# Side-chain substitutions in a minibinder against a Dongiaceae PAS domain-containing protein

Target, possibly one domain of the full protein: MSSWREIEKTEAKLVRQLHDYWQAKRRGRDVPDRADIDPAEIKPLLPNILLSEWSEPPFRIRYRLVGGGICKVTGFDFTGRYLDELLPTDSENRWHDDYREARDDRVPILGAVVVPTVQGDQFRYEFGIFPLTLGGEAVRQFIAIEDYGGREPRTRQLEDQLKPWGEKR

Starting binder, 87 residues: SYREEIAEEYRKLAEEARKVNPEIARIYEILEKFILKPQSPTLREDMEEIVKLYFKLAKKGLLSEEIKEKIRKGVELILFLRYFGVS

Predicted starting complex, target first:
């Protein structure tokens, strides 16, 4: 897992698109507010988007909304779950460090991750973590994106997205 | 606005669907409604109707991949619009 701040090192189109959108929404500030983001303006990106917030102590990341394309790749919707509940026990990832850095330094953190597939092959994707304020000066939330490099969300389990409405509970 | 343009797309999809299958048209009508007014108080009932119609139509093989994709994109947008508090 590698991270950087230089958008020039990012090759992933969806990450660049969210980066440009986020930069435009700053409007002279260092960090835009959640209220400045309009999901309709970034509709094509939504399948690949994560929304999260932090809490401490200890420093934790809780997912508030997960795009349907990410759910397909992971095999489940982890909305409402904490990042530390989803990670295997390893110190090789920088996820908490990258989120903390985005919060503390008030800048996007970009990068790439390599994970094993169920077939044992390696799968590389690029990501971006973009800080947001929430009605105040402090960074409270993150809009993040994961670009799977042409493994786009396709016909997926719309049925799974609809379950909360049909099954109640 | 982009939201109004997207809603107009679903309005047109509903008009075309009425010529072939009014249940597909009903799904698109609900999607248009919530894209325009994401905080509508009838969301639960209307989403339950979408679920019922979707599984009925899918079981009969009446949902092309194109139709499924349009429904999927609409539902996803509505969930984001609601979470972001868009009026």
């Amino acid at each position: 897992m590698s991270s950087w701040r230089e958008i020039e090192k990012t090759e992933a189109k969806l990450v660049r698109q969210l980066h440009d959108y986020w930069q435009a929404k700053r409007r002279g500030r260092d960090v835009p507010d959640r209220a400045d983001i309009d999901p309709a303006e970034i509709k094509p990106l939504l399948p690949n988007i994560l929304l999260s917030e932090w809490s401490e102590p200890p420093f934790r990341i809780r997912y508030r909304l997960v795009g349907g394309g990410i759910c397909k790749v992971t095999g489940f919707d982890f909305t409402g779950r904490y990042l530390d509940e989803l990670l295997p026990t390893d110190s090789e990832n920088r996820w908490h460090d990258d989120y903390r850095e985005a919060r503390d330094d008030r800048v996007p953190i970009l990068g790439a991750v390599v994970v094993p597939t169920v077939q044992g092959d390696q799968f590389r994707y690029e990501f971006g973590i973009f800080p947001l304020t929430l009605g105040g000066e402090a960074v409270r939330q993150f809009i993040a994106i994961e670009d799977y490099g042409g493994r786009e969300p396709r016909t997926r389990q719309l049925e799974d997205q609809l379950k909360p409405w049909g099954e109640k509970r | 606005s982009y939201r109004e343009e997207i809603a107009e797309e679903y309005r047109k999809l509903a008009e075309e669907a009425r010529k072939v299958n009014p249940e597909i048209a009903r799904i698109y009508e609900i999607l248009e409604k919530f894209i325009l007014k994401p905080q509508s108080p009838t969301l639960r009932e209307d989403m339950e109707e979408i679920v019922k119609l979707y599984f009925k139509l899918a079981k009969k093989g009446l949902l092309s991949e194109e139709i499924k994709e349009k429904i999927r994109k609409g539902v996803e947008l509505i969930l984001f619009l609601r979470y972001f508090g868009v009026s």

The binder's fourth helix lies across a largely nonpolar target surface formed by Pro39, Leu46, Ile49, Leu51 and Leu65, with Arg34 and Arg64 at its edge. The third helix meets target Leu158, Leu162 and Trp165, while the first rests against target Ala40, Glu41 and Lys43. All structures and binding effects described here are predictions, not experimental measurements.

## Candidate 1: p.Tyr83Pro

With p.Tyr83Pro, computed binding goes down sharply. Binder Tyr83, near the end of helix 4, lies against target Leu51 and Arg64, whereas the proline variant cannot be placed reliably. Proline lacks an amide hydrogen and restricts the backbone, so it probably distorts this last turn.

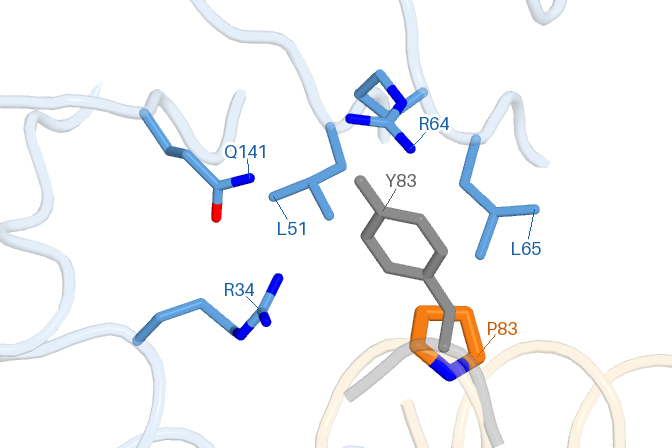
The p.Tyr83Pro variant laid onto the earlier pose, with the old side chain gray, the new one orange, and target residues including Leu51 and Arg64 blue. Each close-up shows one of several predicted models, with close polar atoms joined by dashes; the description keeps to bonds found in a majority of the models.

## Candidate 2: p.Glu76Phe

The calculation strongly disfavors p.Glu76Phe. In helix 4, binder Glu76 touches target Leu46 and Pro47 and hydrogen-bonds to the backbone of Gly68. A phenyl ring cannot make that bond, which may be why no dependable binding mode emerges.

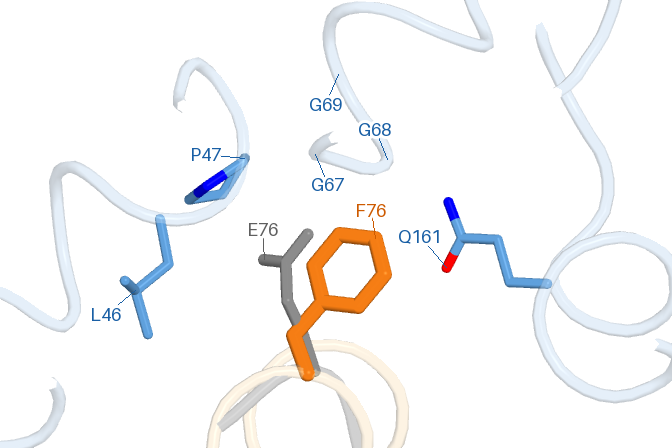
The p.Glu76Phe substitution beside target Leu46, Pro47 and Gly68.

## Candidate 3: p.Arg72Phe

The substitution p.Arg72Phe is predicted to boost binding and gives a new running best. Binder Arg72, in helix 4, contacts target Thr155 and Leu158 and hydrogen-bonds to the Arg156 backbone. Phenylalanine keeps only Leu158, and neighboring binder Ile71 loses its own contact with that leucine. The contacts alone do not explain the gain, though a nonpolar group may be cheaper to bury there than a charged one.

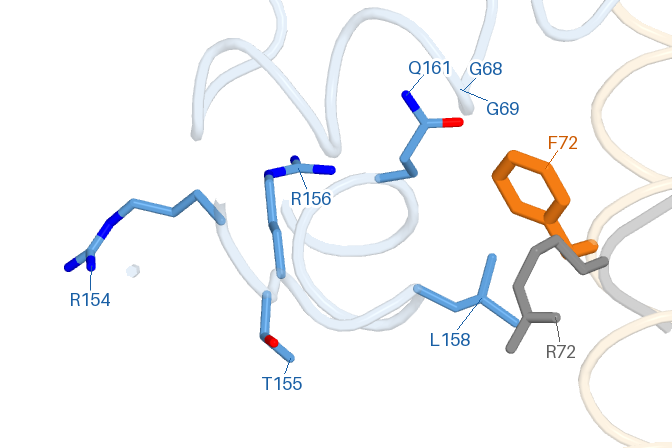
The p.Arg72Phe substitution near target Thr155, Arg156 and Leu158.

## Candidate 4: p.Leu81Gln

The modelled interface deteriorates severely with p.Leu81Gln. Binder Leu81 rests on target Pro39 from helix 4, and with glutamine the binder has no convincing placement. A polar amide is presumably a poor partner for the proline's hydrocarbon ring.

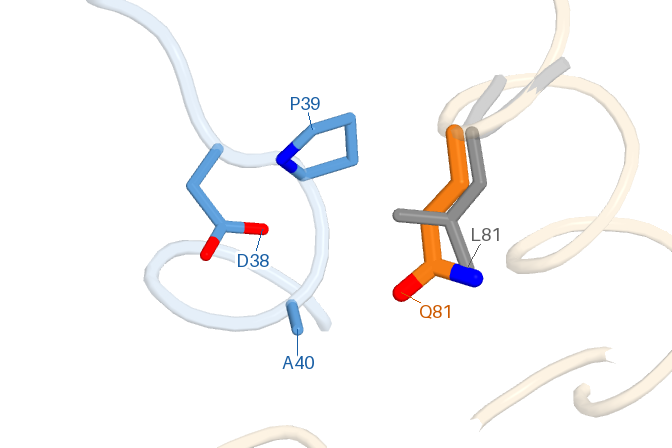
The p.Leu81Gln substitution opposite target Asp38, Pro39 and Ala40.

## Candidate 5: p.Phe84Val

By the score, p.Phe84Val is far inferior to the running best. At the end of helix 4, binder Phe84 reaches among target Arg34, Ile37, Pro39 and Leu51. The valine variant's pose is uncertain, but its short, branched side chain probably cannot span this pocket.

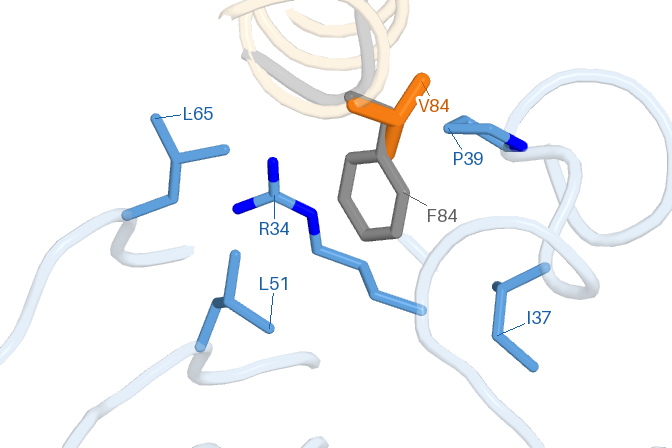
The p.Phe84Val variant laid onto the earlier pose, with target Arg34, Ile37, Pro39 and Leu51.

## Candidate 6: p.Met47Ile

Computed binding is essentially unchanged by p.Met47Ile, so methionine stays. Binder Met47, in helix 3, leans on target Trp165. Isoleucine keeps that contact and adds target Leu162, but binder Phe72 comes away from target Leu158, and these changes may cancel.

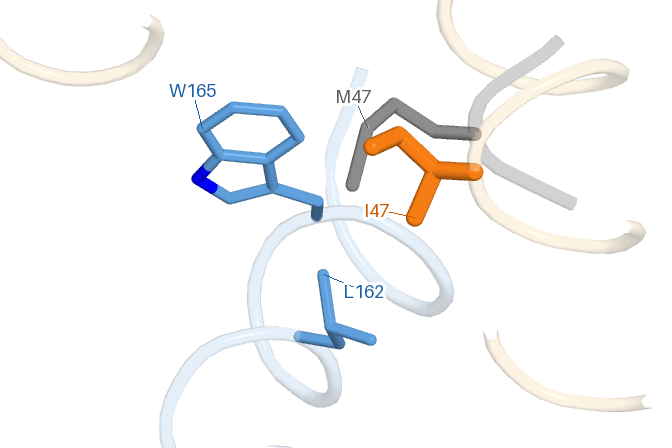
The p.Met47Ile substitution beside target Leu162 and Trp165.

## Candidate 7: p.Glu76Thr + p.Phe80Trp

Together, p.Glu76Thr + p.Phe80Trp are predicted to diminish binding greatly. In the running best, binder Glu76 bonds to the target Gly68 backbone, and Phe80, a helical turn along, nestles among target Pro39, Leu46, Ile49 and Leu65. The variant yields no trustworthy complex. Threonine may be too short or tryptophan too bulky; the pair does not separate these possibilities.

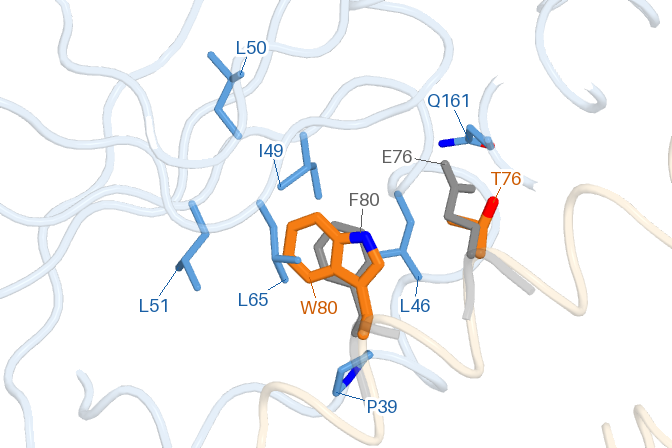
The p.Glu76Thr + p.Phe80Trp pair with target Pro39, Leu46, Ile49 and Leu65.

## Candidate 8: p.Tyr2Pro

The calculation favors p.Tyr2Pro, which joins Phe72 in the running best. Binder Tyr2 touches target Ala40 and Glu41, while proline in this model touches only Glu41, so added contact is not the explanation. Proline is well suited to a helix's first turn, where its missing amide hydrogen costs little, and it may steady the start of helix 1.

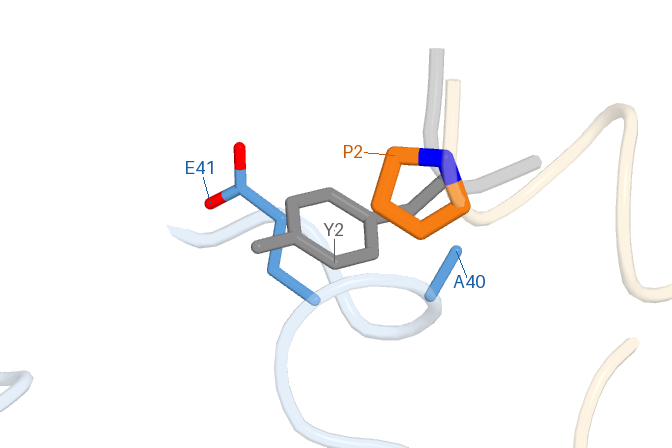
The p.Tyr2Pro substitution next to target Ala40 and Glu41.

## Candidate 9: p.Tyr83Ala

With p.Tyr83Ala, computed binding goes up substantially, and the substitution is carried forward. In the preceding running best, binder Tyr83 contacts target Leu51, Arg64 and Leu65 and hydrogen-bonds to Gln141. Alanine retains Leu65, and its backbone now hydrogen-bonds to target Arg34 and Arg64. Nearby, binder Phe84 gains a backbone bond to target Arg34 and contact with Ile143, while binder Leu79 reaches target Leu65.

Removing the ring seems to let the helix end settle against the arginines, which suit its exposed carbonyls. Unlike proline, alanine makes this room while favoring helical geometry.

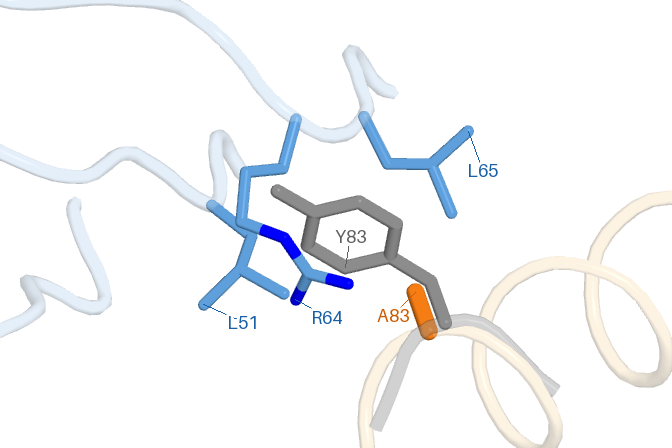
The p.Tyr83Ala substitution with the old binder laid onto the new pose, beside target Leu51, Arg64 and Leu65.

## Candidate 10: p.Glu48Arg + p.Phe84Trp

The pair p.Glu48Arg + p.Phe84Trp is heavily disfavored by the calculation. In helix 3, binder Glu48 only grazes target Trp165, whereas arginine lies against Gly166. Binder Trp84 keeps the phenylalanine's partners and adds hydrogen bonds to the backbones of target Arg34 and Ile37. Elsewhere, binder Phe55 gains target Lys163 and binder Ala83 loses target Leu65. These contacts do not account for so large a decline, and this candidate alone cannot assign it to either substitution.

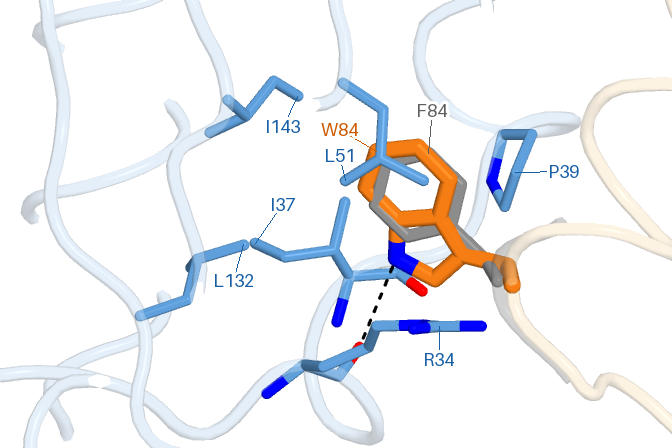
The p.Phe84Trp substitution among target Arg34, Ile37, Pro39, Leu51 and Ile143.

## Candidate 11: p.Lys68Phe + p.Leu81Val

Computed binding goes down with p.Lys68Phe + p.Leu81Val, both in helix 4. Neither residue at binder position 68 engages the target consistently, and Val81 meets target Pro39 as leucine does. Valine may cover the ring less well or weaken the helix, but an exposed phenylalanine could also carry a cost.

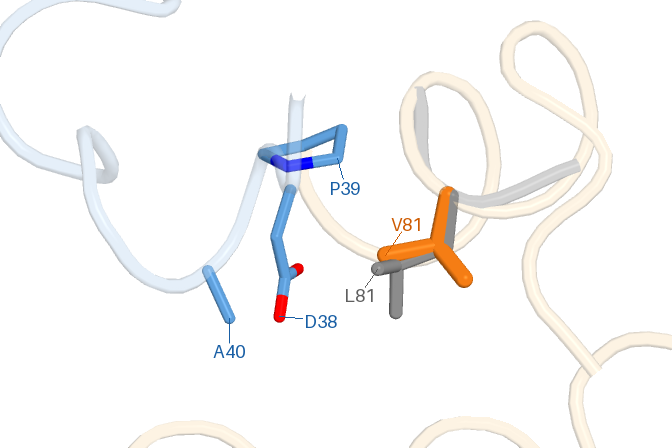
The p.Leu81Val substitution opposite target Asp38, Pro39 and Ala40.

## Candidate 12: p.Lys73Glu + p.Phe84Met

The modelled interface improves with p.Lys73Glu + p.Phe84Met, and both enter the running best. Binder Lys73, in helix 4, merely brushes target Lys43, whereas glutamate forms a salt bridge with it. That target lysine also ends up near the like charge of binder Lys70 and loses contact with binder Leu77.

Binder Met84 keeps the backbone bond to target Arg34 and the pocket contacts except Ile143, while binder Phe80 gains target Leu51. Charge complementarity and a more flexible pocket residue are both plausible contributors, but neither is tested alone.

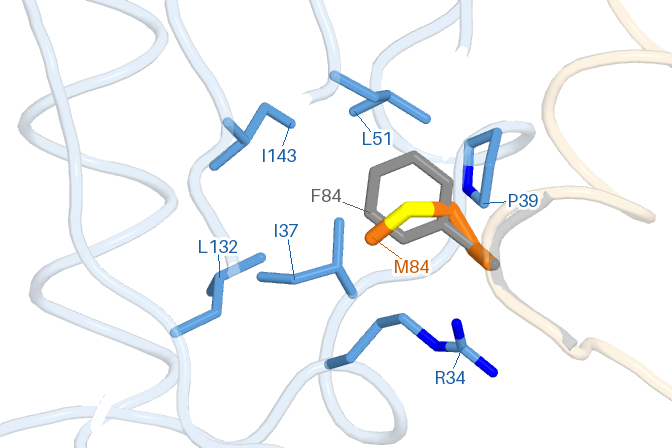
The p.Phe84Met substitution among target Arg34, Ile37, Pro39, Leu51 and Ile143.

## Candidate 13: p.Phe72Ile

By the score, p.Phe72Ile is about level with the running best, and phenylalanine is retained. Either binder side chain rests on target Leu158, suggesting that nonpolar character matters more here than an aromatic ring.

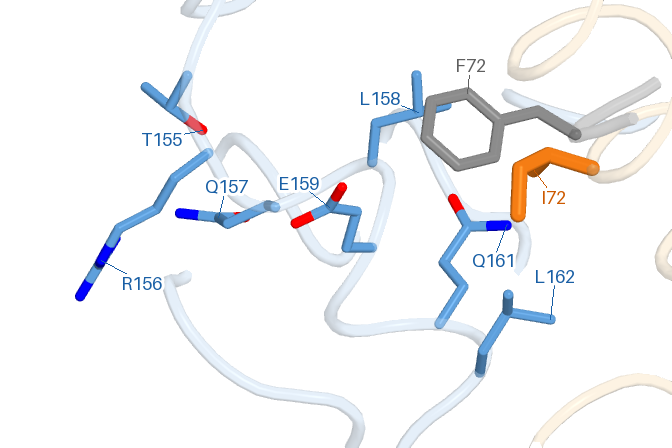
The p.Phe72Ile substitution near target Thr155, Arg156 and Leu158.

## Candidate 14: p.Ile71Ser

The substitution p.Ile71Ser leaves predicted binding about the same and is not adopted. Binder Ile71, in helix 4, is back against target Leu158 in the running best, while serine finds no lasting partner. The binder shifts, and its Leu43, Val51 and Phe55 part from target Trp165, Leu162 and Glu159, respectively. The calculation's indifference suggests some latitude on this flank.

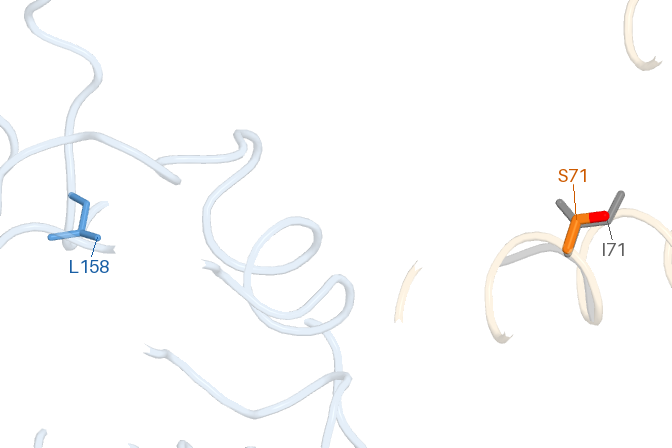
The p.Ile71Ser substitution beside target Leu158.

## Candidate 15: p.Met84Trp

On its own, p.Met84Trp is predicted to diminish binding severely. Tryptophan keeps the methionine's packing partners, adds target Ile143 and hydrogen-bonds to the backbones of target Arg34 and Ile37. However, the bond from its own backbone to Arg34 disappears, and binder Phe80 loses target Leu51. As in candidate 10, a nearby binder residue loses a contact, so the large indole may disturb the seating of helix 4.

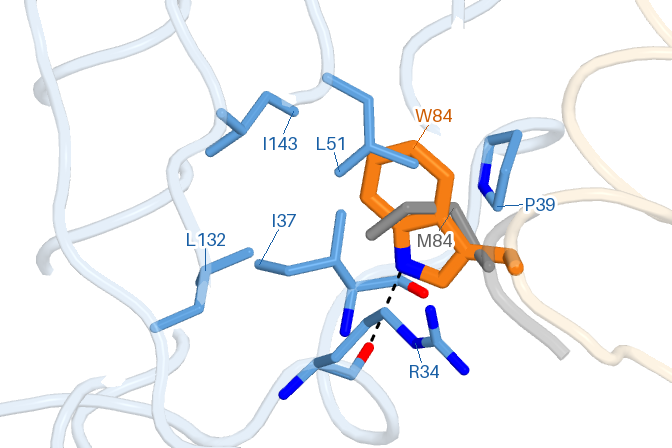
The p.Met84Trp substitution among target Arg34, Ile37, Pro39, Leu51 and Ile143.

## The overall best and what the target favors

Candidate 12 is the overall best, carrying p.Tyr2Pro + p.Arg72Phe + p.Lys73Glu + p.Tyr83Ala + p.Phe84Met. It is far superior to the start by the score, and its interface is predicted with confidence.

Final binder: SPREEIAEEYRKLAEEARKVNPEIARIYEILEKFILKPQSPTLREDMEEIVKLYFKLAKKGLLSEEIKEKIFEGVELILFLRAMGVS

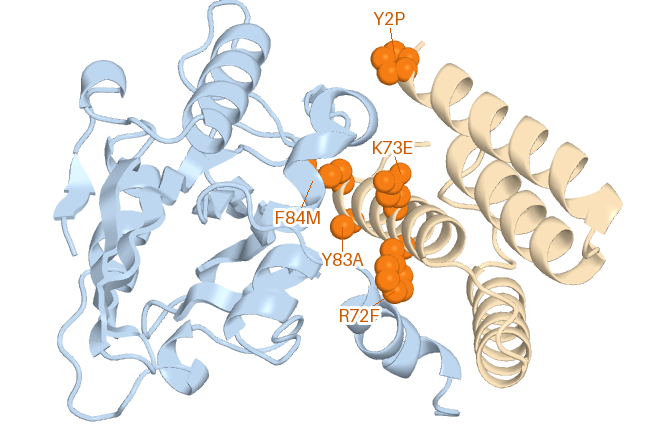
The whole final complex, with the target pale blue, the binder pale orange and side chains that differ from the start as orange spheres.

The predictions favor an interface carried by binder helix 4. Its Leu77, Phe80 and Leu81 cover the nonpolar surface around target Pro39, while its Glu76 reaches the target Gly68 backbone. Binder position 83 does best with a small, helix-compatible alanine that appears to let the backbone meet the target arginines. Position 84 suits methionine or phenylalanine, and position 72 phenylalanine or isoleucine. Binder Glu73 complements target Lys43, although its benefit is seen only alongside Met84. Proline is favored at binder position 2, and positions 47 and 71 tolerate the changes tried.

The calculations argue against proline at binder position 83, valine or tryptophan at 84, glutamine at 81 and phenylalanine at 76. Thr76, Trp80 and Val81 are also suspect, though each appears only in a disfavored pair. Overall, the models seem to reward a well-seated fourth helix more than extra side-chain contacts.